Biochemist: How does a small protein grip helices where greasy leucine and phenylalanine side chains lie among carboxylates and amides? That is the problem on this bacterial S-adenosylmethionine decarboxylase, and we start with a 66-residue minibinder.

Target: MNSIQTQLDPKASMNQTAPWGQSVAIDCYRCDIARITDADQIKDFTAQLIELIDMKAFGPCHVVHFGEEPRVEGFSMFQLIETSCISAHFANQTAAAYIDIFSCKAFDAATAADFCQTFFKAEAVNVQALTRR

Starting binder: MEELEAIRILKGKKNPFLVFKLEDGRKKVLPVEEFKDLKGKPVKFEEGKKYKYLYDKKKRIVYIIN

Co-folded model of the target and the binder:
Amino acid sequence: MNSIQTQLDPKASMNQTAPWGQSVAIDCYRCDIARITDADQIKDFTAQLIELIDMKAFGPCHVVHFGEEPRVEGFSMFQLIETSCISAHFANQTAAAYIDIFSCKAFDAATAADFCQTFFKAEAVNVQALTRR
Amino acid sequence: MEELEAIRILKGKKNPFLVFKLEDGRKKVLPVEEFKDLKGKPVKFEEGKKYKYLYDKKKRIVYIIN
């Protein structure tokens, strides 16, 4: 079986200079139950987050109640933005908020996470960022 | 006490926040109920203006010094 010899990637320097975008997972623990169970506040949160990270909403913010099992029961949120989307799930049993920000436009993950923690009054947060190339 | 540039207000229906720019370019976000001077007079938050302030975290009050 012949090996396929590939030429040098002429775009290697492009890949090193700028990623396509970023995804950030922000997990908020022991949130204020009153806020994660209030669909109007979740909509306000989403709009405020979008403005904070210099994004622009595309279409409506959807907030729907999911989960038949207690472990996952709570609101879910979906919001298209012009540069991709934001989504979240709010688990009522543990008072947790699981928030995903996916954008091809750069944004400050630490700023977004601090806002999430402050809005939901979370006792702790976990933040993971993924570079999209 | 640092002087921070005001860059926006996140109004919302119930939970307004002030956003300031730090010297290193990061954003500082404060939940706010009142924005006023030391005599208690309400002050208009102006984007681009630099403020020195005291923050009462419990009451969510920003007191403008300058």
């Amino acid at each position: 079986m012949n090996s396929i010899q590939t030429q040098l990637d002429p775009k290697a320097s492009m890949n090193q200079t700028a990623p396509w975008g970023q995804s950030v997972a922000i997990d908020c623990y022991r949130c204020d139950i009153a806020r994660i169970t209030d669909a109007d506040q979740i909509k306000d949160f989403t709009a405020q987050l979008i403005e904070l990270i210099d994004m622009k909403a595309f279409g409506p913010c959807h907030v729907v109640h999911f989960g038949e099992e207690p472990r996952v029961e709570g609101f879910s949120m979906f919001q298209l933005i012009e540069t991709s989307c934001i989504s979240a799930h709010f688990a009522n049993q543990t008072a947790a908020a699981y928030i995903d920000i996916f954008s091809c436009k750069a944004f400050d993950a630490a700023t977004a996470a601090d806002f999430c923690q402050t809005f939901f009054k979370a006792e702790a947060v976990n933040v993971q960022a993924l570079t999209r190339r | 006490m640092e002087e921070l540039e005001a860059i926006r207000i996140l109004k919302g229906k119930k939970n307004p926040f002030l956003v300031f720019k730090l010297e290193d370019g990061r954003k500082k976000v404060l939940p706010v109920e009142e924005f006023k001077d030391l005599k208690g007079k309400p002050v208009k938050f102006e984007e681009g203006k630099k403020y020195k302030y005291l923050y009462d975290k419990k009451k969510r009050i920003v007191y403008i010094i300058n």

Structural biologist: Every structure and binding outcome here is a computed prediction, with no assay behind it. The binder's L10, F17, V19 and V29 meet the target's hydrophobic patch of L52, F115 and F119, while polar side chains and backbone bond around the rim.

Biochemist: Taking the starting binder as the current lead, does the variant with mutations F17L and K27R outperform it?

Structural biologist: No, it is predicted to do far worse, with no reliable docked arrangement. In the lead, strand residue F17 rests against target Q48, F115 and F119, and K27 pairs with target D54. Arginine keeps the charge, so the lost ring is my tentative suspect.

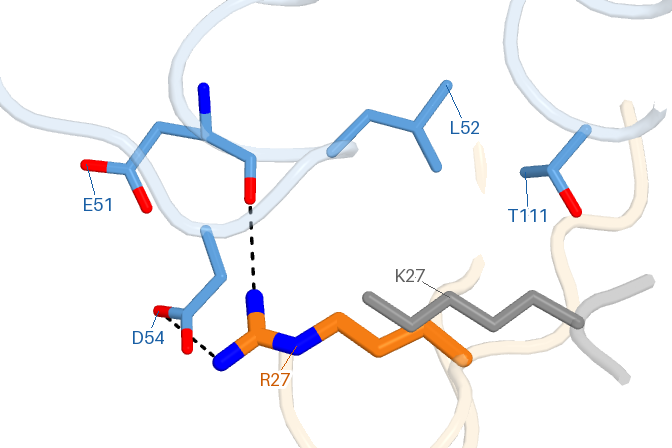
K27R near target E51, L52, D54 and T111, with the old side chain gray, the new one orange and target residues blue. Only one of the repeated predictions is pictured each time, with dashes for its possible hydrogen bonds; some don't hold up in repeat predictions, and the text doesn't count them.

Biochemist: Could K13E with F17W weaken the interaction?

Structural biologist: Yes, probably severely, and the model cannot settle on a placement. The loop's K13 lies against target D44, where glutamate brings a like charge, and tryptophan may be too bulky for F17's seat.

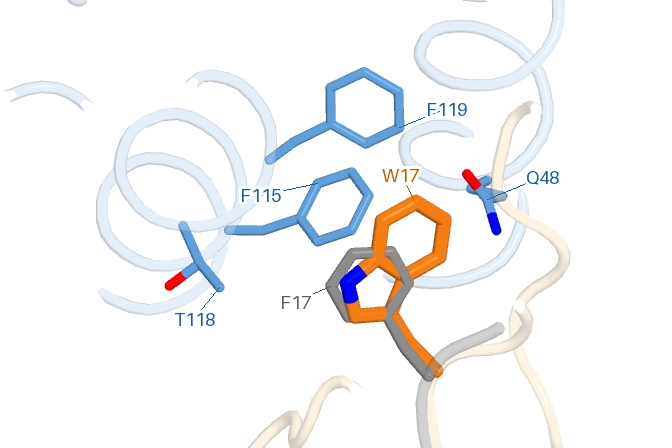
F17W, laid onto the earlier pose, with target Q48, F115, T118 and F119.

Biochemist: What do I9M, K14F and F17H do to binding?

Structural biologist: They weaken it greatly in the prediction. M9 has no lasting contact, while F14 settles against target D40, Q41 and D44. H17 still reaches target F115 and F119 but leaves Q48, and binder L10 and N15 lose their backbone bonds to that glutamine. A smaller, more polar ring may fit poorly.

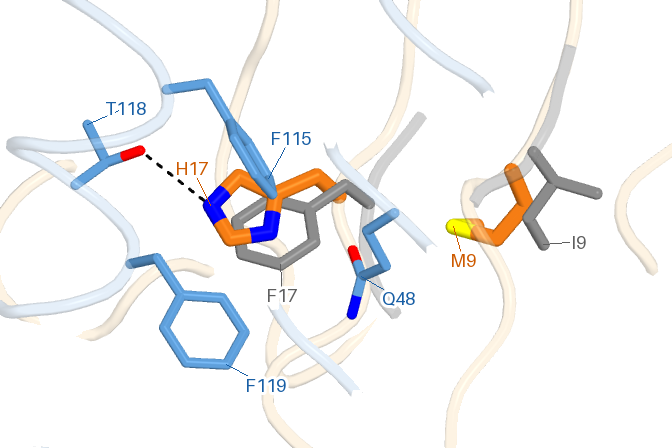
F17H and I9M, with target Q48, F115, T118 and F119.

Biochemist: How does the K13E, P16M, V19L variant compare in affinity?

Structural biologist: It is expected to match the lead closely, so the lead stays. E13 keeps the backbone hydrogen bond to target D44, L19 covers target L52 as valine does, and M16 makes no consistent contact. Since glutamate is tolerated here, tryptophan looks the likelier culprit in the earlier pair.

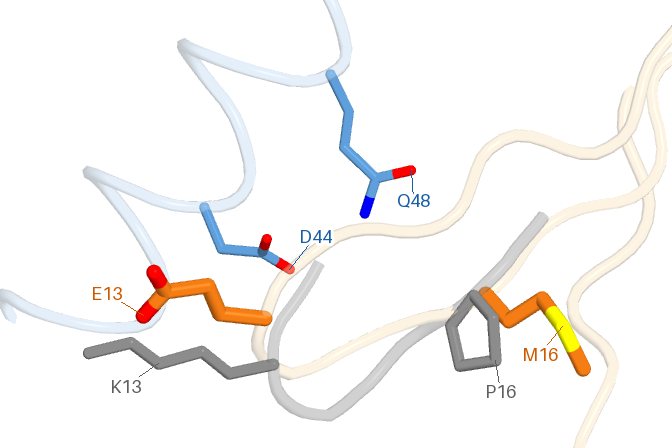
K13E and P16M, with target D44 and Q48.

Biochemist: Does K13R, F17Q, K27R bind more tightly or more loosely?

Structural biologist: Much more loosely, by prediction, and without a trustworthy pose. Both arginines preserve charge, whereas glutamine puts a polar amide against the target's phenylalanines. That seems the harsher change, though it isn't isolated.

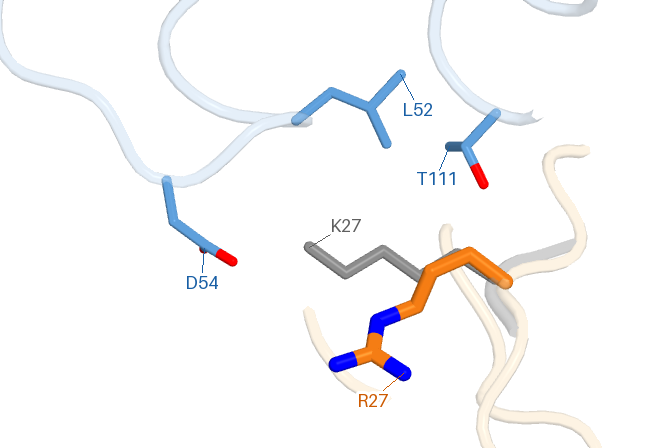
K27R, laid onto the earlier pose, with target L52, D54 and T111.

Biochemist: Would L10M with N15L be preferred?

Structural biologist: No, the lead is modelled to bind far better. The binder shifts, taking residue 10 from target Q48, E51 and L52 over to F115, T118 and F119. Leucine in the loop cannot make N15's side-chain hydrogen bonds to target R35 and Q41. Either change might upset the alignment.

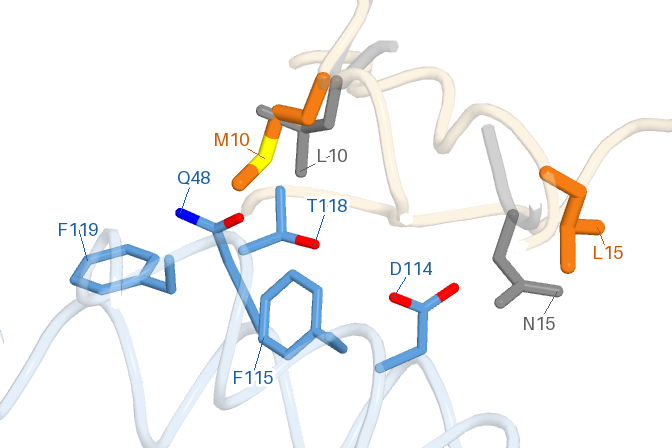
L10M and N15L, with the old binder laid onto the new pose, and target Q48, D114, F115, T118 and F119.

Biochemist: Is it fair to say K11R with R26T beats the lead?

Structural biologist: No, its computed binding is far poorer. Residue 11 only grazes target Q48 either way, and T26 gives up a faint touch on target D108. Other contacts come and go, without clearly explaining so large a drop.

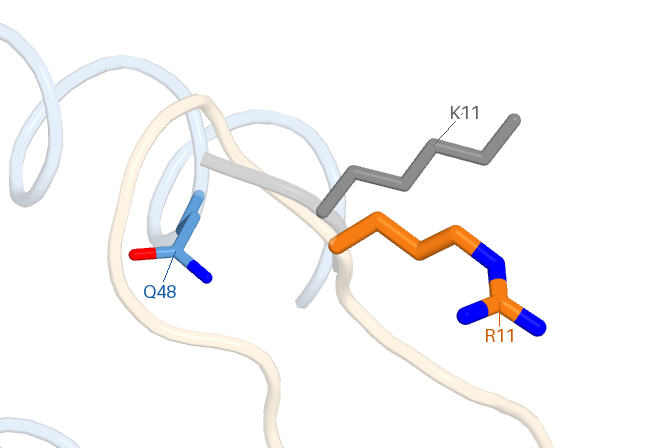
K11R beside target Q48.

Biochemist: Might K14N, K28R and V62I loosen the complex?

Structural biologist: Unlikely; they should strengthen it, and this becomes the current lead. N14 gains a backbone hydrogen bond to target D44. On the third strand, R28 forms a salt bridge with target D114 that lysine lacks, and neighboring V29 bonds to D114 too. I62 stays off the interface. Better anchoring at both rims is a plausible reason.

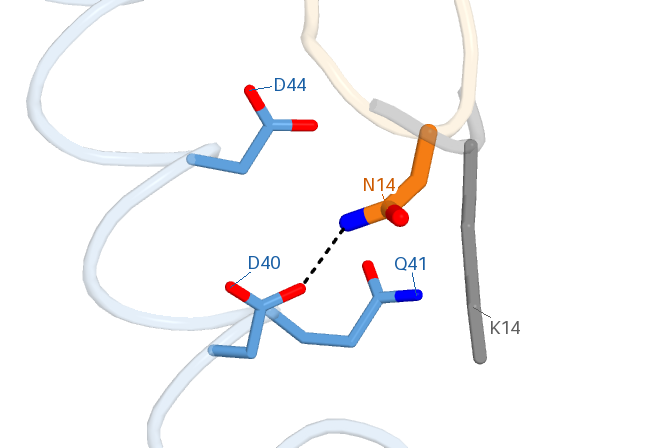
K14N with target D40, Q41 and D44.

Biochemist: What is the effect of K11Q with F17Y?

Structural biologist: Predicted binding strengthens, and both mutations join the lead. Q11, like lysine, only brushes target Q48 and E51. Y17 keeps the ring's packing against target Q48, F115, T118 and F119 and adds a hydrogen bond to target R35. I infer that its hydroxyl gains a polar partner without disturbing the fit.

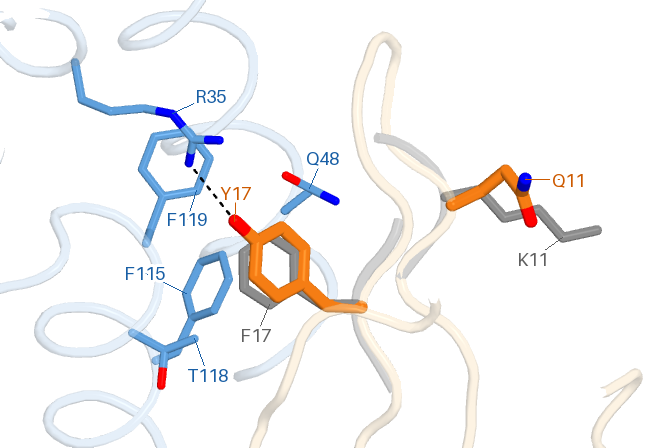
F17Y and K11Q, with target R35, Q48, F115, T118 and F119.

Biochemist: How does R8K, F20L, E33D compare?

Structural biologist: It outperforms the lead in the model and replaces it. On the first strand, K8 keeps arginine's salt bridge to target D54 and hydrogen bond to the target's E51 backbone. L20 and D33 have no stable target contact. The unchanged binder R60 now engages target D114, Q117 and T118, so the benefit may be indirect.

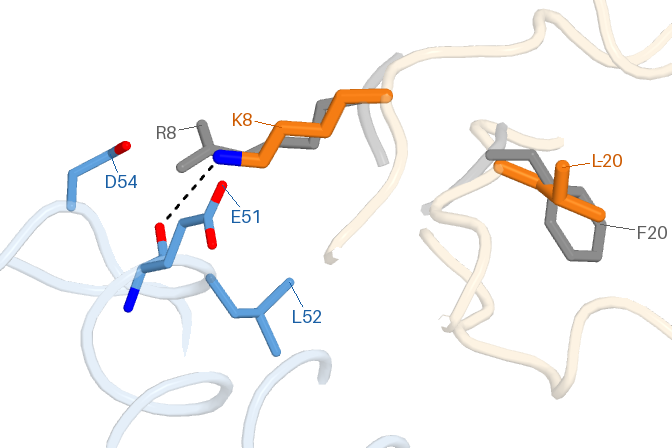
R8K and F20L, with target E51, L52 and D54.

Biochemist: Is binding tighter or looser with Q11K, G12L and L30Q?

Structural biologist: Far looser, the prediction says, and no dependable pose emerges. All three original residues only skim the target, and lysine at 11 occurs in earlier leads. Perhaps the loop needs glycine's flexibility, or the fold needs L30; the contacts cannot say.

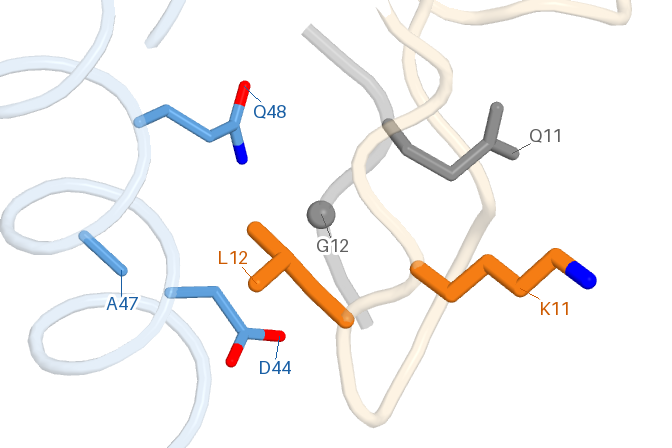
G12L and Q11K, with target D44, A47 and Q48.

Biochemist: Would you choose K13N with Y17W over the lead?

Structural biologist: No, the lead is expected to bind much better. N13 retains the backbone bond to target D44. W17 packs against the same residues as tyrosine but loses the bond to target R35, and binder R60 loses its salt bridge. The larger ring may nudge the binder out of alignment.

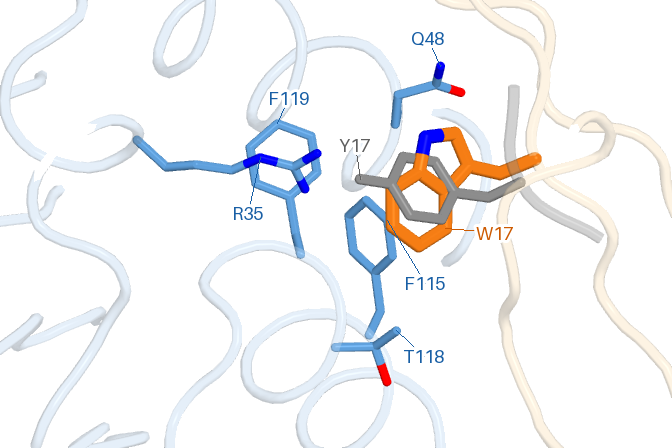
Y17W with target R35, Q48, F115, T118 and F119.

Biochemist: Does K8S with R60Y outperform the lead?

Structural biologist: No, it falls far behind in the prediction. Neither new side chain holds the target. Serine drops K8's links to target E51 and D54, and tyrosine drops those from R60, on the fifth strand, to target D114, Q117 and T118. Two salt bridges vanish together.

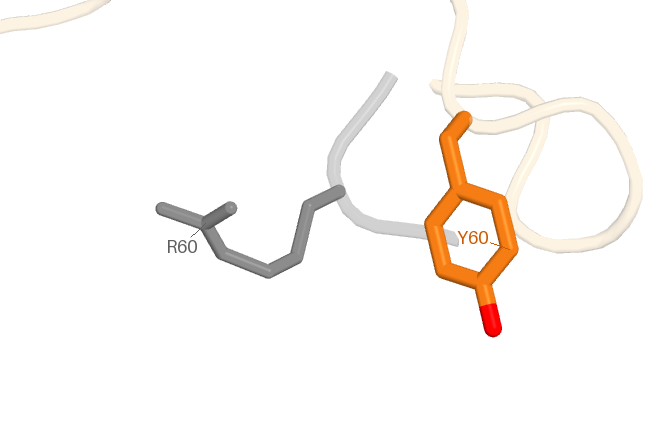
R60Y, with the old binder laid onto the new pose and no target residue near enough to draw.

Biochemist: Could K8V, N14D and R60A weaken the interaction?

Structural biologist: Yes, a large loss is predicted, with no convincing placement. The same two positive charges go. In the lead, N14 hydrogen-bonds to target D40 and D44, and aspartate would probably repel both.

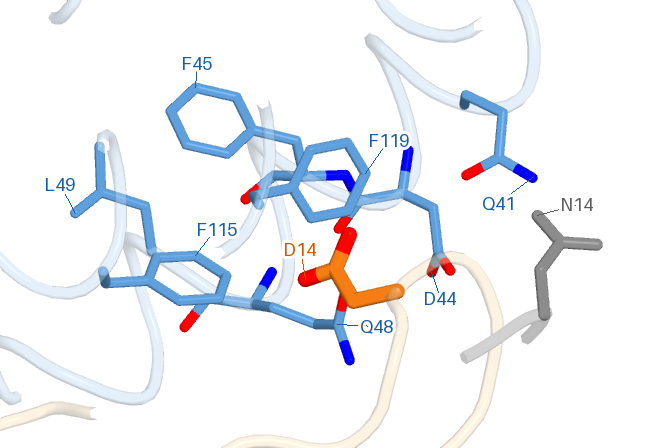
N14D, laid onto the earlier pose, with target Q41, D44, F45, Q48, L49, F115 and F119.

Biochemist: What do Y17W and R28H do?

Structural biologist: They sharply weaken modelled binding. Tryptophan again forfeits the bond to target R35. H28 hydrogen-bonds to target D114, but histidine is mostly uncharged and the salt bridge disappears. Every variant with W17 fares badly, although each carries another mutation.

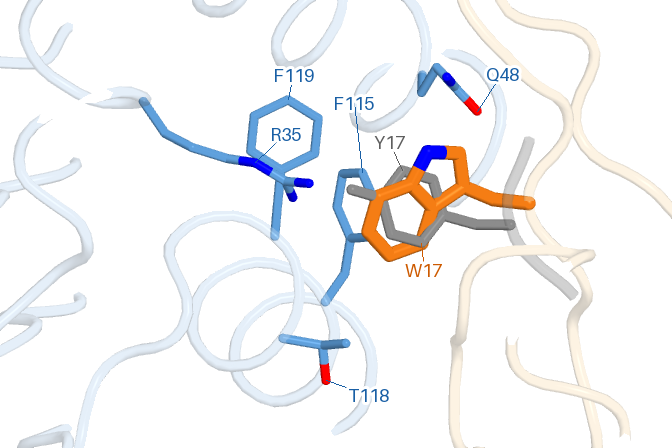
Y17W among target R35, Q48, F115, T118 and F119.

Biochemist: Where does K8A with N15Q stand against the lead?

Structural biologist: About level in predicted affinity, and the lead is unchanged. A8 loses target E51 and D54. Q15 loses the bonds to target R35 and Q41 but keeps the backbone bond to Q48. Those lost contacts seem dispensable, which points toward R60 in the variants that replace both K8 and R60.

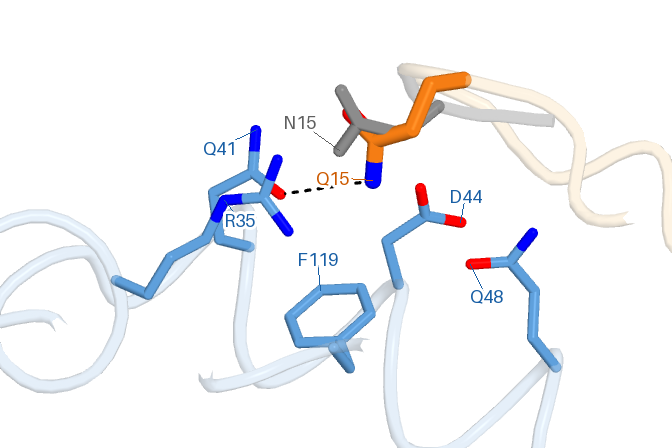
N15Q with target R35, Q41, D44, Q48 and F119.

Biochemist: Does K27G with R60E bind more tightly or more loosely?

Structural biologist: Much more loosely, as computed. Glycine removes K27's packing on target T111 and may loosen the strand. E60 makes none of arginine's contacts, as might be expected of a carboxylate near target D114, and binder R28 stops packing there too.

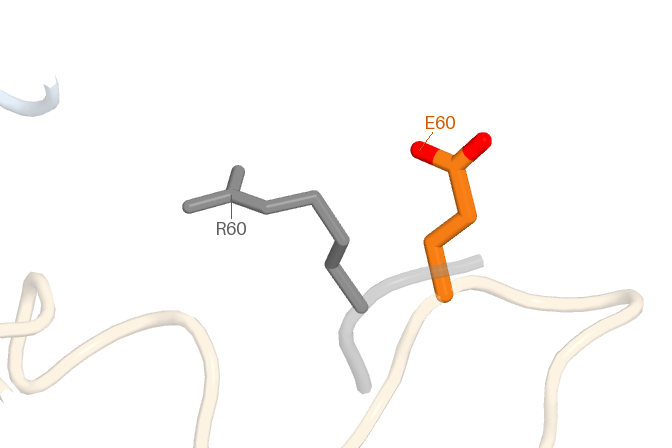
R60E, with the old binder laid onto the new pose and no target residue within drawing range.

Biochemist: Which design is best overall?

Structural biologist: The one carrying R8K, K11Q, K14N, F17Y, F20L, K28R, E33D and V62I. It is predicted to bind far better than the start, with a confidently modelled interface.

Final binder: MEELEAIKILQGKNNPYLVLKLEDGRKRVLPVDEFKDLKGKPVKFEEGKKYKYLYDKKKRIIYIIN

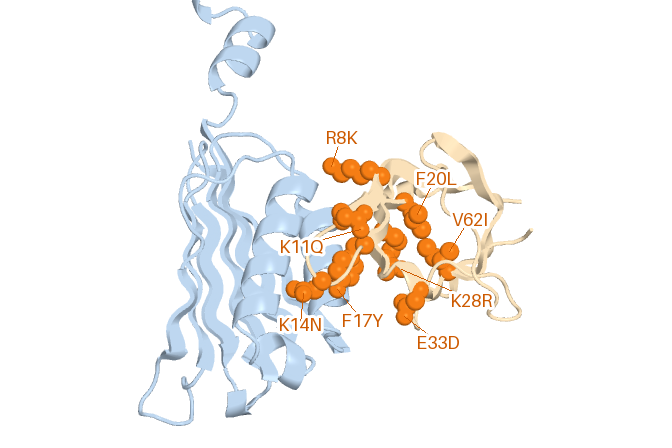
The final complex, with the target pale blue, the binder pale orange and side chains that differ from the start as orange spheres.

Biochemist: So what does this target want from a binder?

Structural biologist: The predictions favor tyrosine at binder position 17, its ring on target F115 and F119 and its hydroxyl toward R35, with aliphatic side chains at 10, 19 and 29 covering target L52. They favor arginines at 28 and 60 for target D114, and a neutral amide at 14 for target D40 and D44. The binder's 13 and 15 supply backbone bonds and accept some polar substitutions, while the salt bridge from 8 appears optional.

They disfavor tryptophan, histidine, leucine or glutamine at 17, an acid at 14, and replacing either arginine. Mutations always come in groups here, so each preference remains an inference.